# A helical minibinder against a Moraxella phage prohead protease

The target is an HK97-family phage prohead protease from Moraxella, possibly a single domain of it: MHYLLTETTPAMIAPADQTDKAVKRTFNGIANSGKPFVYHGVRAIADLSDITFADKVPTLLLHDRDKRVGFGVLSVADNQLIIKGELLDNEHGQALARESDDGFPFQMSAHIIADCEEKLSHGQTAVVNGQTLTGEITILRKCRVSEVSFTPTGVDNQTMAMILSQTHNQKENAMSNPNPPQKKRNC

The starting design is a minibinder of 69 residues: MSKKLKKAKKEYKKKRAPIMKESRKIRKKMMEEIEKMTSEEREKYLAEYMKLMKENLKLKREFEKIKKQ

Here is the predicted structure of the unmutated complex.
Amino acid sequence: MHYLLTETTPAMIAPADQTDKAVKRTFNGIANSGKPFVYHGVRAIADLSDITFADKVPTLLLHDRDKRVGFGVLSVADNQLIIKGELLDNEHGQALARESDDGFPFQMSAHIIADCEEKLSHGQTAVVNGQTLTGEITILRKCRVSEVSFTPTGVDNQTMAMILSQTHNQKENAMSNPNPPQKKRNC
Amino acid sequence: MSKKLKKAKKEYKKKRAPIMKESRKIRKKMMEEIEKMTSEEREKYLAEYMKLMKENLKLKREFEKIKKQ
């Protein structure tokens, strides 16, 4: 089962050093804020206390696997998913860095895969990421991060979720499950 | 370069300089300290950074309009 999160957060790309001719460009940002978001018209939240990821994750542009811009190291700190990384010295990474230097305010969006979901009904409460939630909300549990993307600012979280969910679900279902896809599990 | 374009470029650079200076301070602090910050501190610095970047982009677009006349 796969969930694509549509929340975007600001990203920062380190400025070019005037004294370096072959300087690698680095970046940091909040890959997931730990706050509720809207996904397919439903409130959802990712449980960051129950999230895993590889030692380094790829960073892409607009979740396009052909547009690799860098890689980063993820960590969870103060109920947020944080990324620090570096850009590749390729066409896509250089273009991203130039646009950031020009003042384009990129955001980030993590691609998070939840193994199960817990639905909180109206009037029910739970504590997730240091926040007391009241339903209706879907809590995404046993999460994994596959990549983090740079996205343009002003993209609606709802819009990004719809695009990513449609493309990723079709691709993931075809690649990872030759039988009919299983329905999402409750926790 | 026309007198109008030369004046516009000078004004653009004058307005851009303090914006970029302040944005550079924020970026350095975030690169060094983001993991040690609270969520509130991160969001405050990122919001200020985004405000500065949007202001710079607006100035650049205004200058580009004049450049294309």

All structures and outcomes on this page come from computation, and none has been measured in an experiment.

The binder meets the site with two helices. Helix 1 runs over target residues Met12 to Pro15 and on to a strand surface that includes Asn28, Ile82 and Lys84. Helix 2 begins among the target's Lys35, Ala77, Asp78 and Gln80, crosses Pro10, Met12 and Ile30, and reaches the stretch from Ser100 to Pro105. Each round makes one or more substitutions in the current lead, the best design so far, which at first is the starting design.

## Positions along both helices

Round 1 combines R16Q, R24E and L46I, and the variant is predicted to associate with the target about as readily as the current lead, which stays in place. Binder residue 16 only grazes the target, at Asp101 before and Asp102 after. Glu24 rests against target Pro15 as Arg24 did, despite the reversed charge. Ile46 covers the same target residues as leucine: Pro10, Met12 and Ile30. Binder Asn56 adds a hydrogen bond to the backbone of target Gly103, but the packing is largely unchanged, which fits the outcome.

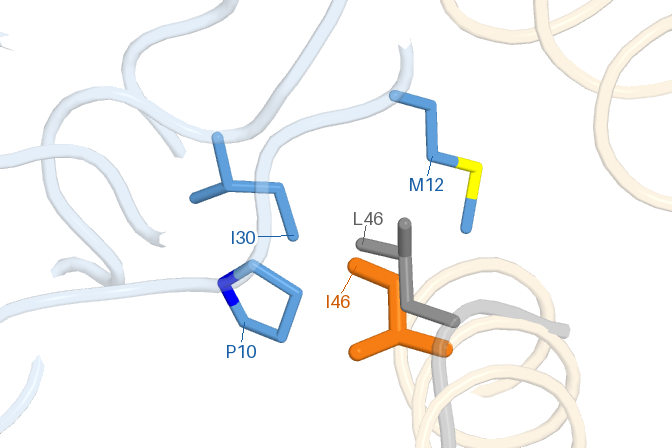
L46I beside target Pro10, Met12 and Ile30, with the old side chain in gray, the new one in orange and target residues in blue. Dashes in these pictures mark polar contacts in a single prediction; the discussion ignores those that don't recur across predictions.

Round 2 tries K13R, which is expected to leave the binder holding the target about as tightly as before. Neither lysine nor arginine makes a lasting contact with the target from this helix 1 position, and the charge is conserved. The substitution is not kept.

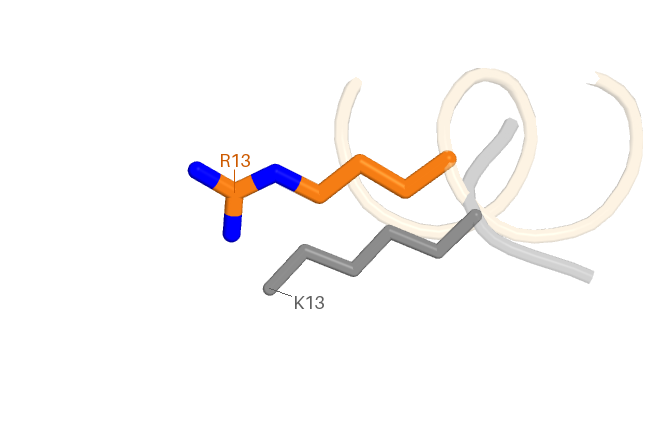
K13R, with no target residue near enough to be drawn.

Round 3 makes E35Y. Versus the current lead, this variant is predicted to be the weaker binder, and it is dropped. Binder Glu35 hydrogen-bonds to target Ser75 and lies along Lys84. Tyrosine touches target Ile82 and Lys84 but loses the hydrogen bond. It also removes a negative charge beside a lysine, so the polar fit may matter more here than added nonpolar surface.

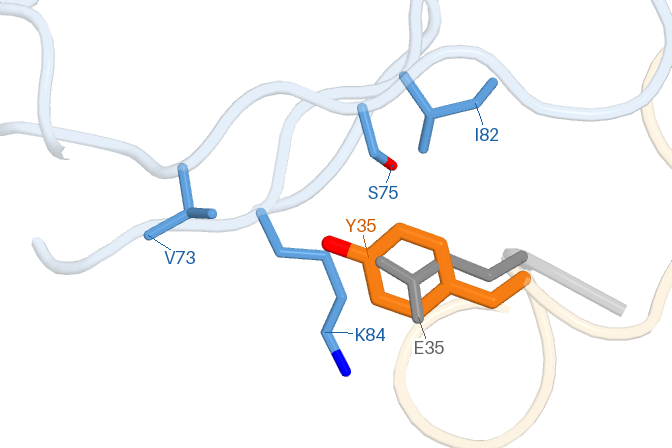
E35Y among target Val73, Ser75, Ile82 and Lys84.

Round 4 tests M53E, and the sequence containing it is modelled to bind with roughly unchanged tightness. Methionine and glutamate both lie against target Gly103, and the carboxylate finds no hydrogen-bond partner. This contact apparently does not require a hydrophobic side chain. The lead keeps Met53.

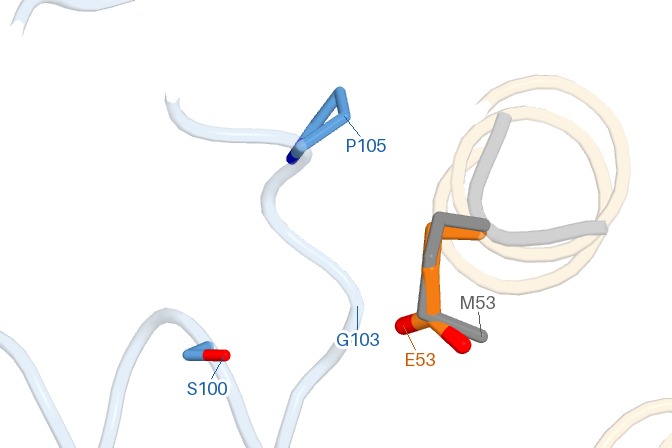
M53E near target Ser100, Gly103 and Pro105.

## Helix 2 and its neighbours

Round 5 brings together I34L, R42M and Y49W, giving a variant predicted to associate far less readily than the current lead. Binder Arg42 lies against target Ile30, Ala77 and Ile82, and hydrogen-bonds to Gln80 and the Ala77 backbone. Methionine, with no guanidinium group to donate those bonds, retains only Ile82. Leu34 keeps target Asn28 and Lys84 but lets go of Gly29 and Ile82, while Trp49 adds target Ala11 to tyrosine's contact with Met12.

The whole binder shifts. Its Arg24 leaves target Pro15 and its Met31 leaves target Phe27 and Asn28, although some new contacts form elsewhere. Losing the arginine is a plausible cause, but this round cannot separate the substitutions, and all are discarded.

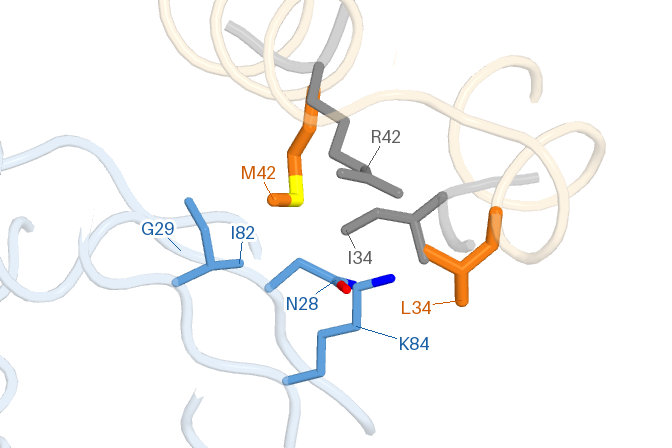
R42M and I34L with target Asn28, Gly29, Ile82 and Lys84, the old binder laid onto the new pose.

Round 6 introduces K60R, which probably leaves the computed binding just as tight. Binder Lys60 forms a salt bridge with target Asp102, whereas arginine hydrogen-bonds to that residue's backbone. One polar interaction seems to stand in for the other, and the lead is unchanged.

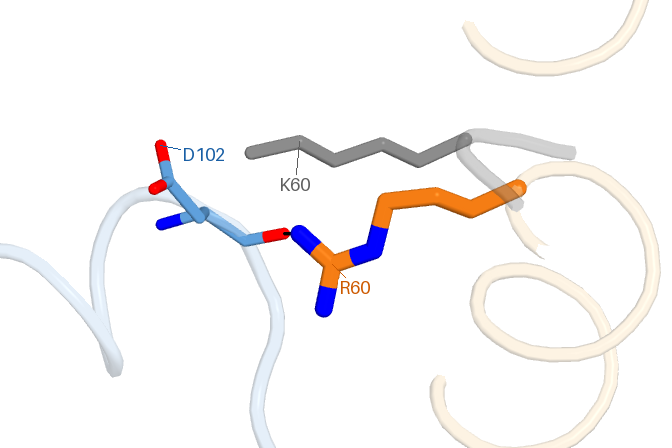
K60R next to target Asp102.

Round 7 makes R42V alone. Against the current lead, the variant is predicted to be a far weaker binder and is set aside. It cannot be placed on the target with confidence, so no contacts can be assigned to the valine. A short, branched side chain presumably lacks both the reach to cover target Ala77 and Ile82 and the donors for Gln80 and the Ala77 backbone. Changing position 42 is therefore enough to unsettle the modelled complex.

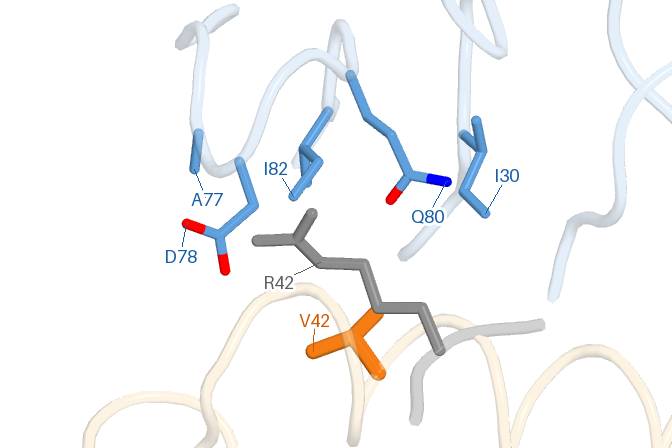
R42V with target Ile30, Ala77, Asp78, Gln80 and Ile82.

## Around target Met12 and Pro105

Round 8 tries L46F. The sequence containing it is predicted to bind more tightly and becomes the current lead. Phenylalanine keeps leucine's contacts with target Pro10, Met12 and Ile30 and extends to Ala11 and Gly29. Glycine and alanine leave room close to the backbone, and a broad, flat ring may cover this surface more fully. Nearby, binder Met50 trades target Pro10 for Gln107.

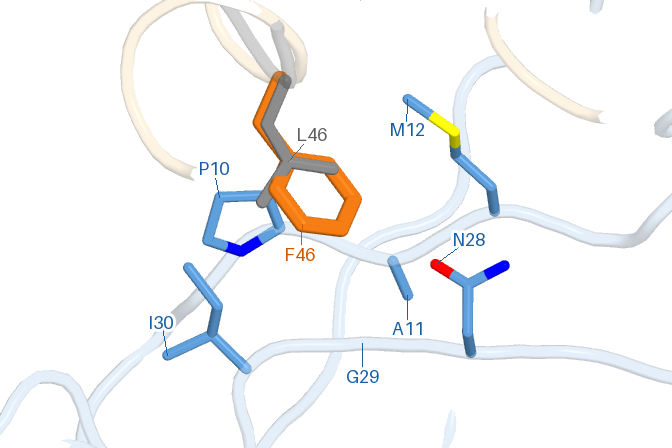
L46F over target Pro10, Ala11, Met12, Asn28, Gly29 and Ile30.

Round 9 combines Y49F, M53Q and K54L. This variant is computed to associate more readily than the current lead, and all three substitutions are carried forward. Phe49 stays on target Met12, without tyrosine's hydroxyl. Gln53 keeps methionine's contacts with target Gly103 and Pro105 and adds hydrogen bonds to the backbone of Ser100 and Phe104. Its amide can donate as well as accept, unlike the carboxylate tried in round 4. Leu54 settles on target Pro105, where lysine had no stable contact.

Binder Asn56 also gains a bond to the target Asp101 backbone, while Arg16, Met20 and Ile26 in helix 1 lose contacts. Both the new hydrogen bonds and the nonpolar cover on the proline could contribute, and no substitution can be credited alone.

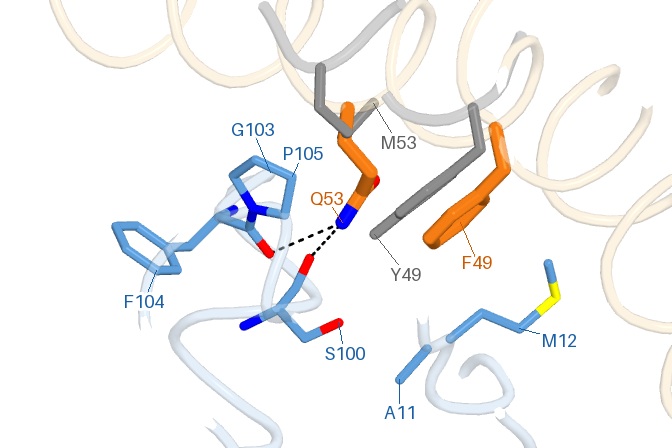
M53Q and Y49F with target Ala11, Met12, Ser100, Gly103, Phe104 and Pro105.

Round 10 applies L54M, L57M and K60Y, which together are expected to leave the binder holding the target less tightly. The methionines reach further than the leucines: Met54 adds target Val155 to Pro105, and Met57 adds target Phe104 to Gly103. Tyr60, however, only brushes target Asp102, where lysine made a salt bridge, and binder Asn56 loses its bond to the target Asp101 backbone. The polar losses may outweigh the wider packing, though the effects are not isolated. None of these substitutions is kept.

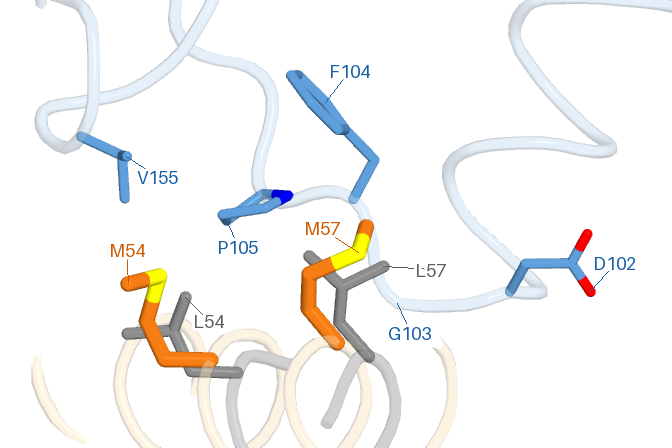
L57M and L54M with target Asp102, Gly103, Phe104, Pro105 and Val155.

## Helix 1 and the start of helix 2

Round 11 makes R24L, I26A and E43Q. Relative to the current lead, the variant is predicted to be the weaker binder, and it is dropped. Leu24 still meets target Pro15, and residue 26 only skims target Met12 either way. The clearest change is at binder position 43, where glutamate forms a salt bridge with target Lys35 and a hydrogen bond with Gln80, and neutral glutamine sustains neither. Binder Ser39 also loses a hydrogen bond to target Asp78. A loosened polar network is a likely explanation, although E43Q is not tested alone.

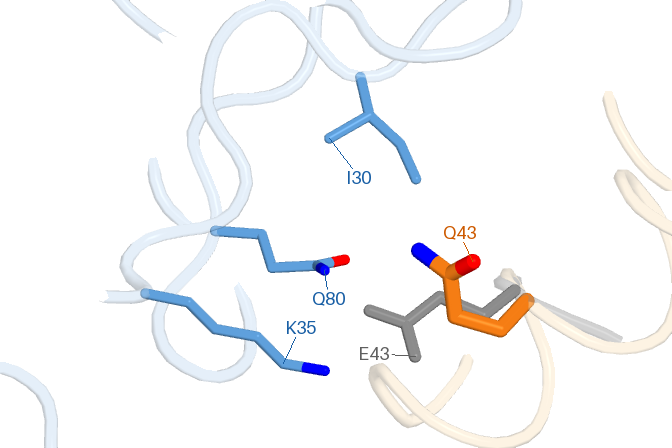
E43Q near target Ile30, Lys35 and Gln80.

Round 12 tests R42K, and the sequence containing it is modelled to bind more loosely, so Arg42 stays. Lysine preserves the hydrogen bonds to target Gln80 and the Ala77 backbone, as well as the contact with Ile82. Its packing moves from Ala77 to Gln80. So small a difference does not clearly explain the result.

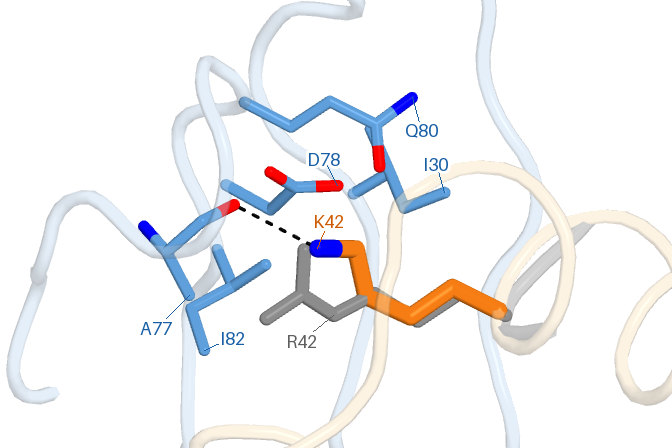
R42K among target Ile30, Ala77, Asp78, Gln80 and Ile82.

Round 13 makes R27A. The variant is predicted to associate more readily than the current lead and takes its place. Binder Arg27 lies across target Met12 and Pro15 and hydrogen-bonds to the Ile13 backbone, whereas alanine touches only target Ala14. Around it, binder Arg24 gains a bond to the target Ala16 backbone, Ile26 returns to target Met12, and Met31 exchanges target Phe27 for Lys84. Removing a bulky side chain may let helix 1 seat better, which would make up for the contacts the arginine provided.

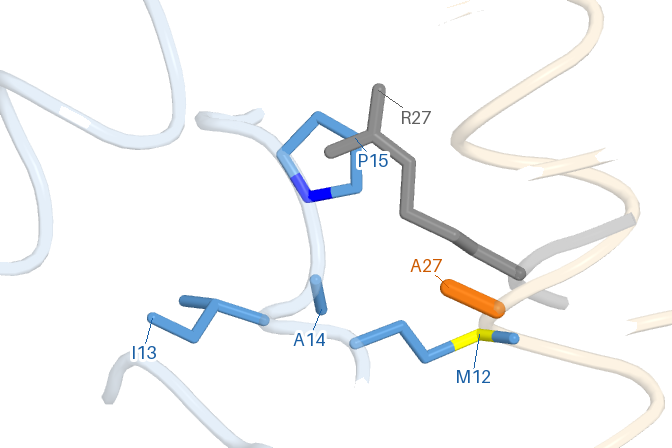
R27A beside target Met12, Ile13, Ala14 and Pro15.

Round 14 reverses an earlier substitution with F46L, which probably leaves the predicted binding about as tight. Leucine holds target Pro10, Met12 and Ile30 but gives up Ala11, Asn28 and Gly29. Meanwhile, binder Ala27 picks up target Met12, Glu35 picks up target Ile82, and Met50 regains target Pro10. These adjustments may compensate, and the ring's advantage in round 8 seems to depend on the surrounding sequence. The lead retains Phe46.

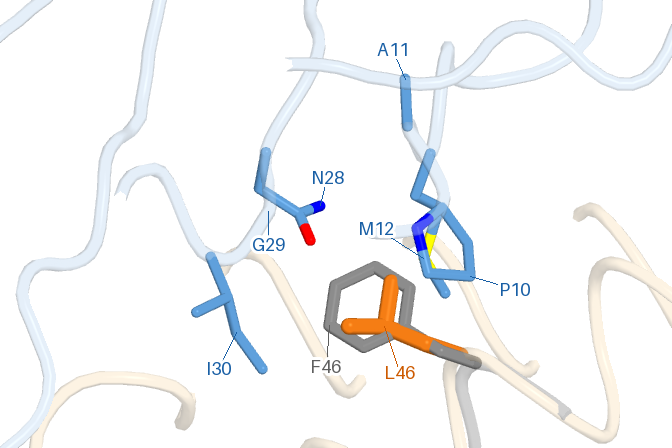
F46L over target Pro10, Ala11, Met12, Asn28, Gly29 and Ile30.

Round 15 tries S23I. Versus the current lead, this variant is expected to be about an equally good binder, and it is not adopted. Isoleucine makes a firm contact with target Pro15, which serine hardly reaches. However, binder Phe49 loses that same proline, Arg24 loses its bond to the target Ala16 backbone, and Met31 leaves target Lys84. The added bulk appears to redistribute contact without a net gain.

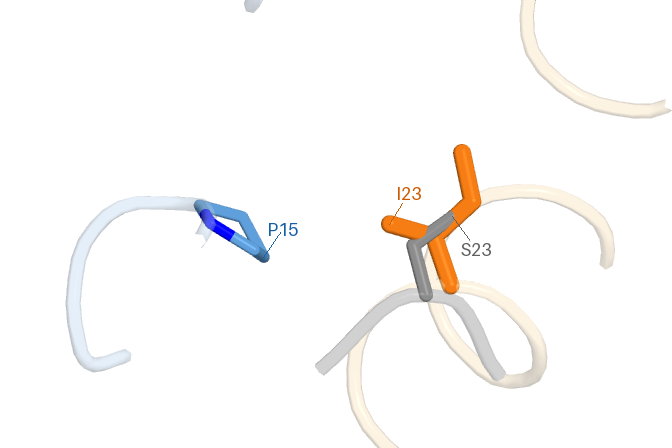
S23I next to target Pro15.

Round 16 repeats R42K, now alongside Ala27, and this sequence is computed to bind with about unchanged tightness. Lysine again keeps the bonds to target Gln80 and the Ala77 backbone and shifts its packing toward Gln80. Binder Glu35 gains target Ile82, while Ile34 loses target Asn28. The contacts do not show why this differs from round 12, but a long, positive donor can evidently serve here in some backgrounds. The lead keeps Arg42.

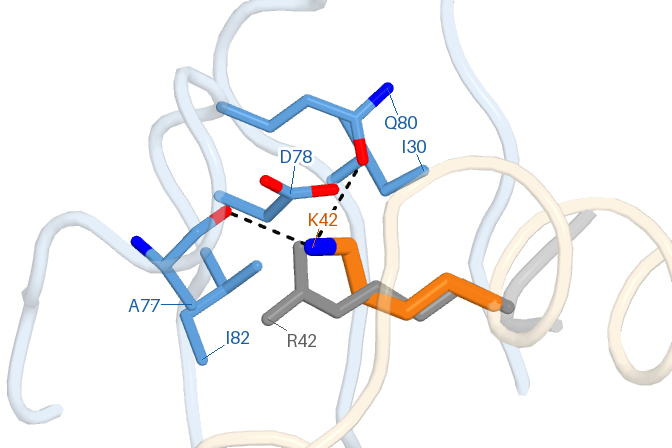
R42K in the Ala27 background, with target Ile30, Ala77, Asp78, Gln80 and Ile82.

## What the target wants from a binder

The best design overall is the round 13 lead, carrying R27A, L46F, Y49F, M53Q and K54L. It is predicted to bind far better than the starting design, with a confidently modelled interface.

Its sequence is: MSKKLKKAKKEYKKKRAPIMKESRKIAKKMMEEIEKMTSEEREKYFAEFMKLQLENLKLKREFEKIKKQ

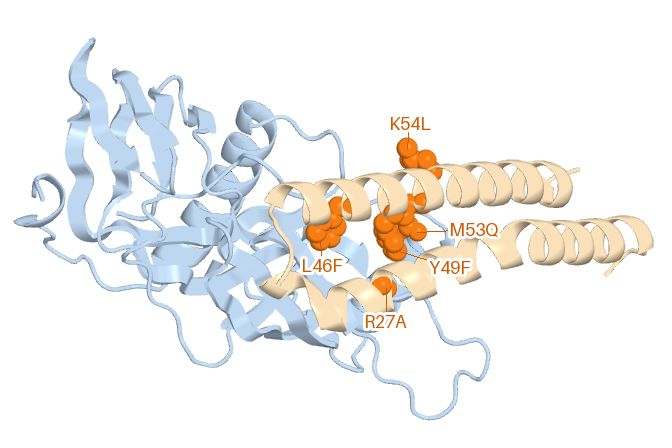
The whole final complex, with the target in pale blue, the binder in pale orange and the side chains that differ from the start as orange spheres.

The predictions favor a long, positive hydrogen-bond donor at binder position 42, facing target Ala77, Gln80 and Ile82. Arginine is the safer choice, since lysine matches it in only one of two backgrounds. They also favor keeping Glu35 beside target Lys84 and, on less direct evidence, Glu43 beside target Lys35.

Over target Pro10, Met12 and Ile30, binder position 46 suits a sizeable hydrophobic residue, with phenylalanine equal to or better than leucine. Position 27 does better with alanine than with arginine. Phe49, Gln53 and Leu54 are favored as a set, covering target Met12 and Pro105 and bonding to the backbone of Ser100 and Phe104. At position 60, either lysine or arginine can engage target Asp102.

The predictions argue against valine at binder position 42 and tyrosine at 35, and less directly against methionine at 42 or removing the charge at 43 or 60. Extra bulk that adds contact while costing a salt bridge or hydrogen bond brings no predicted gain in these rounds.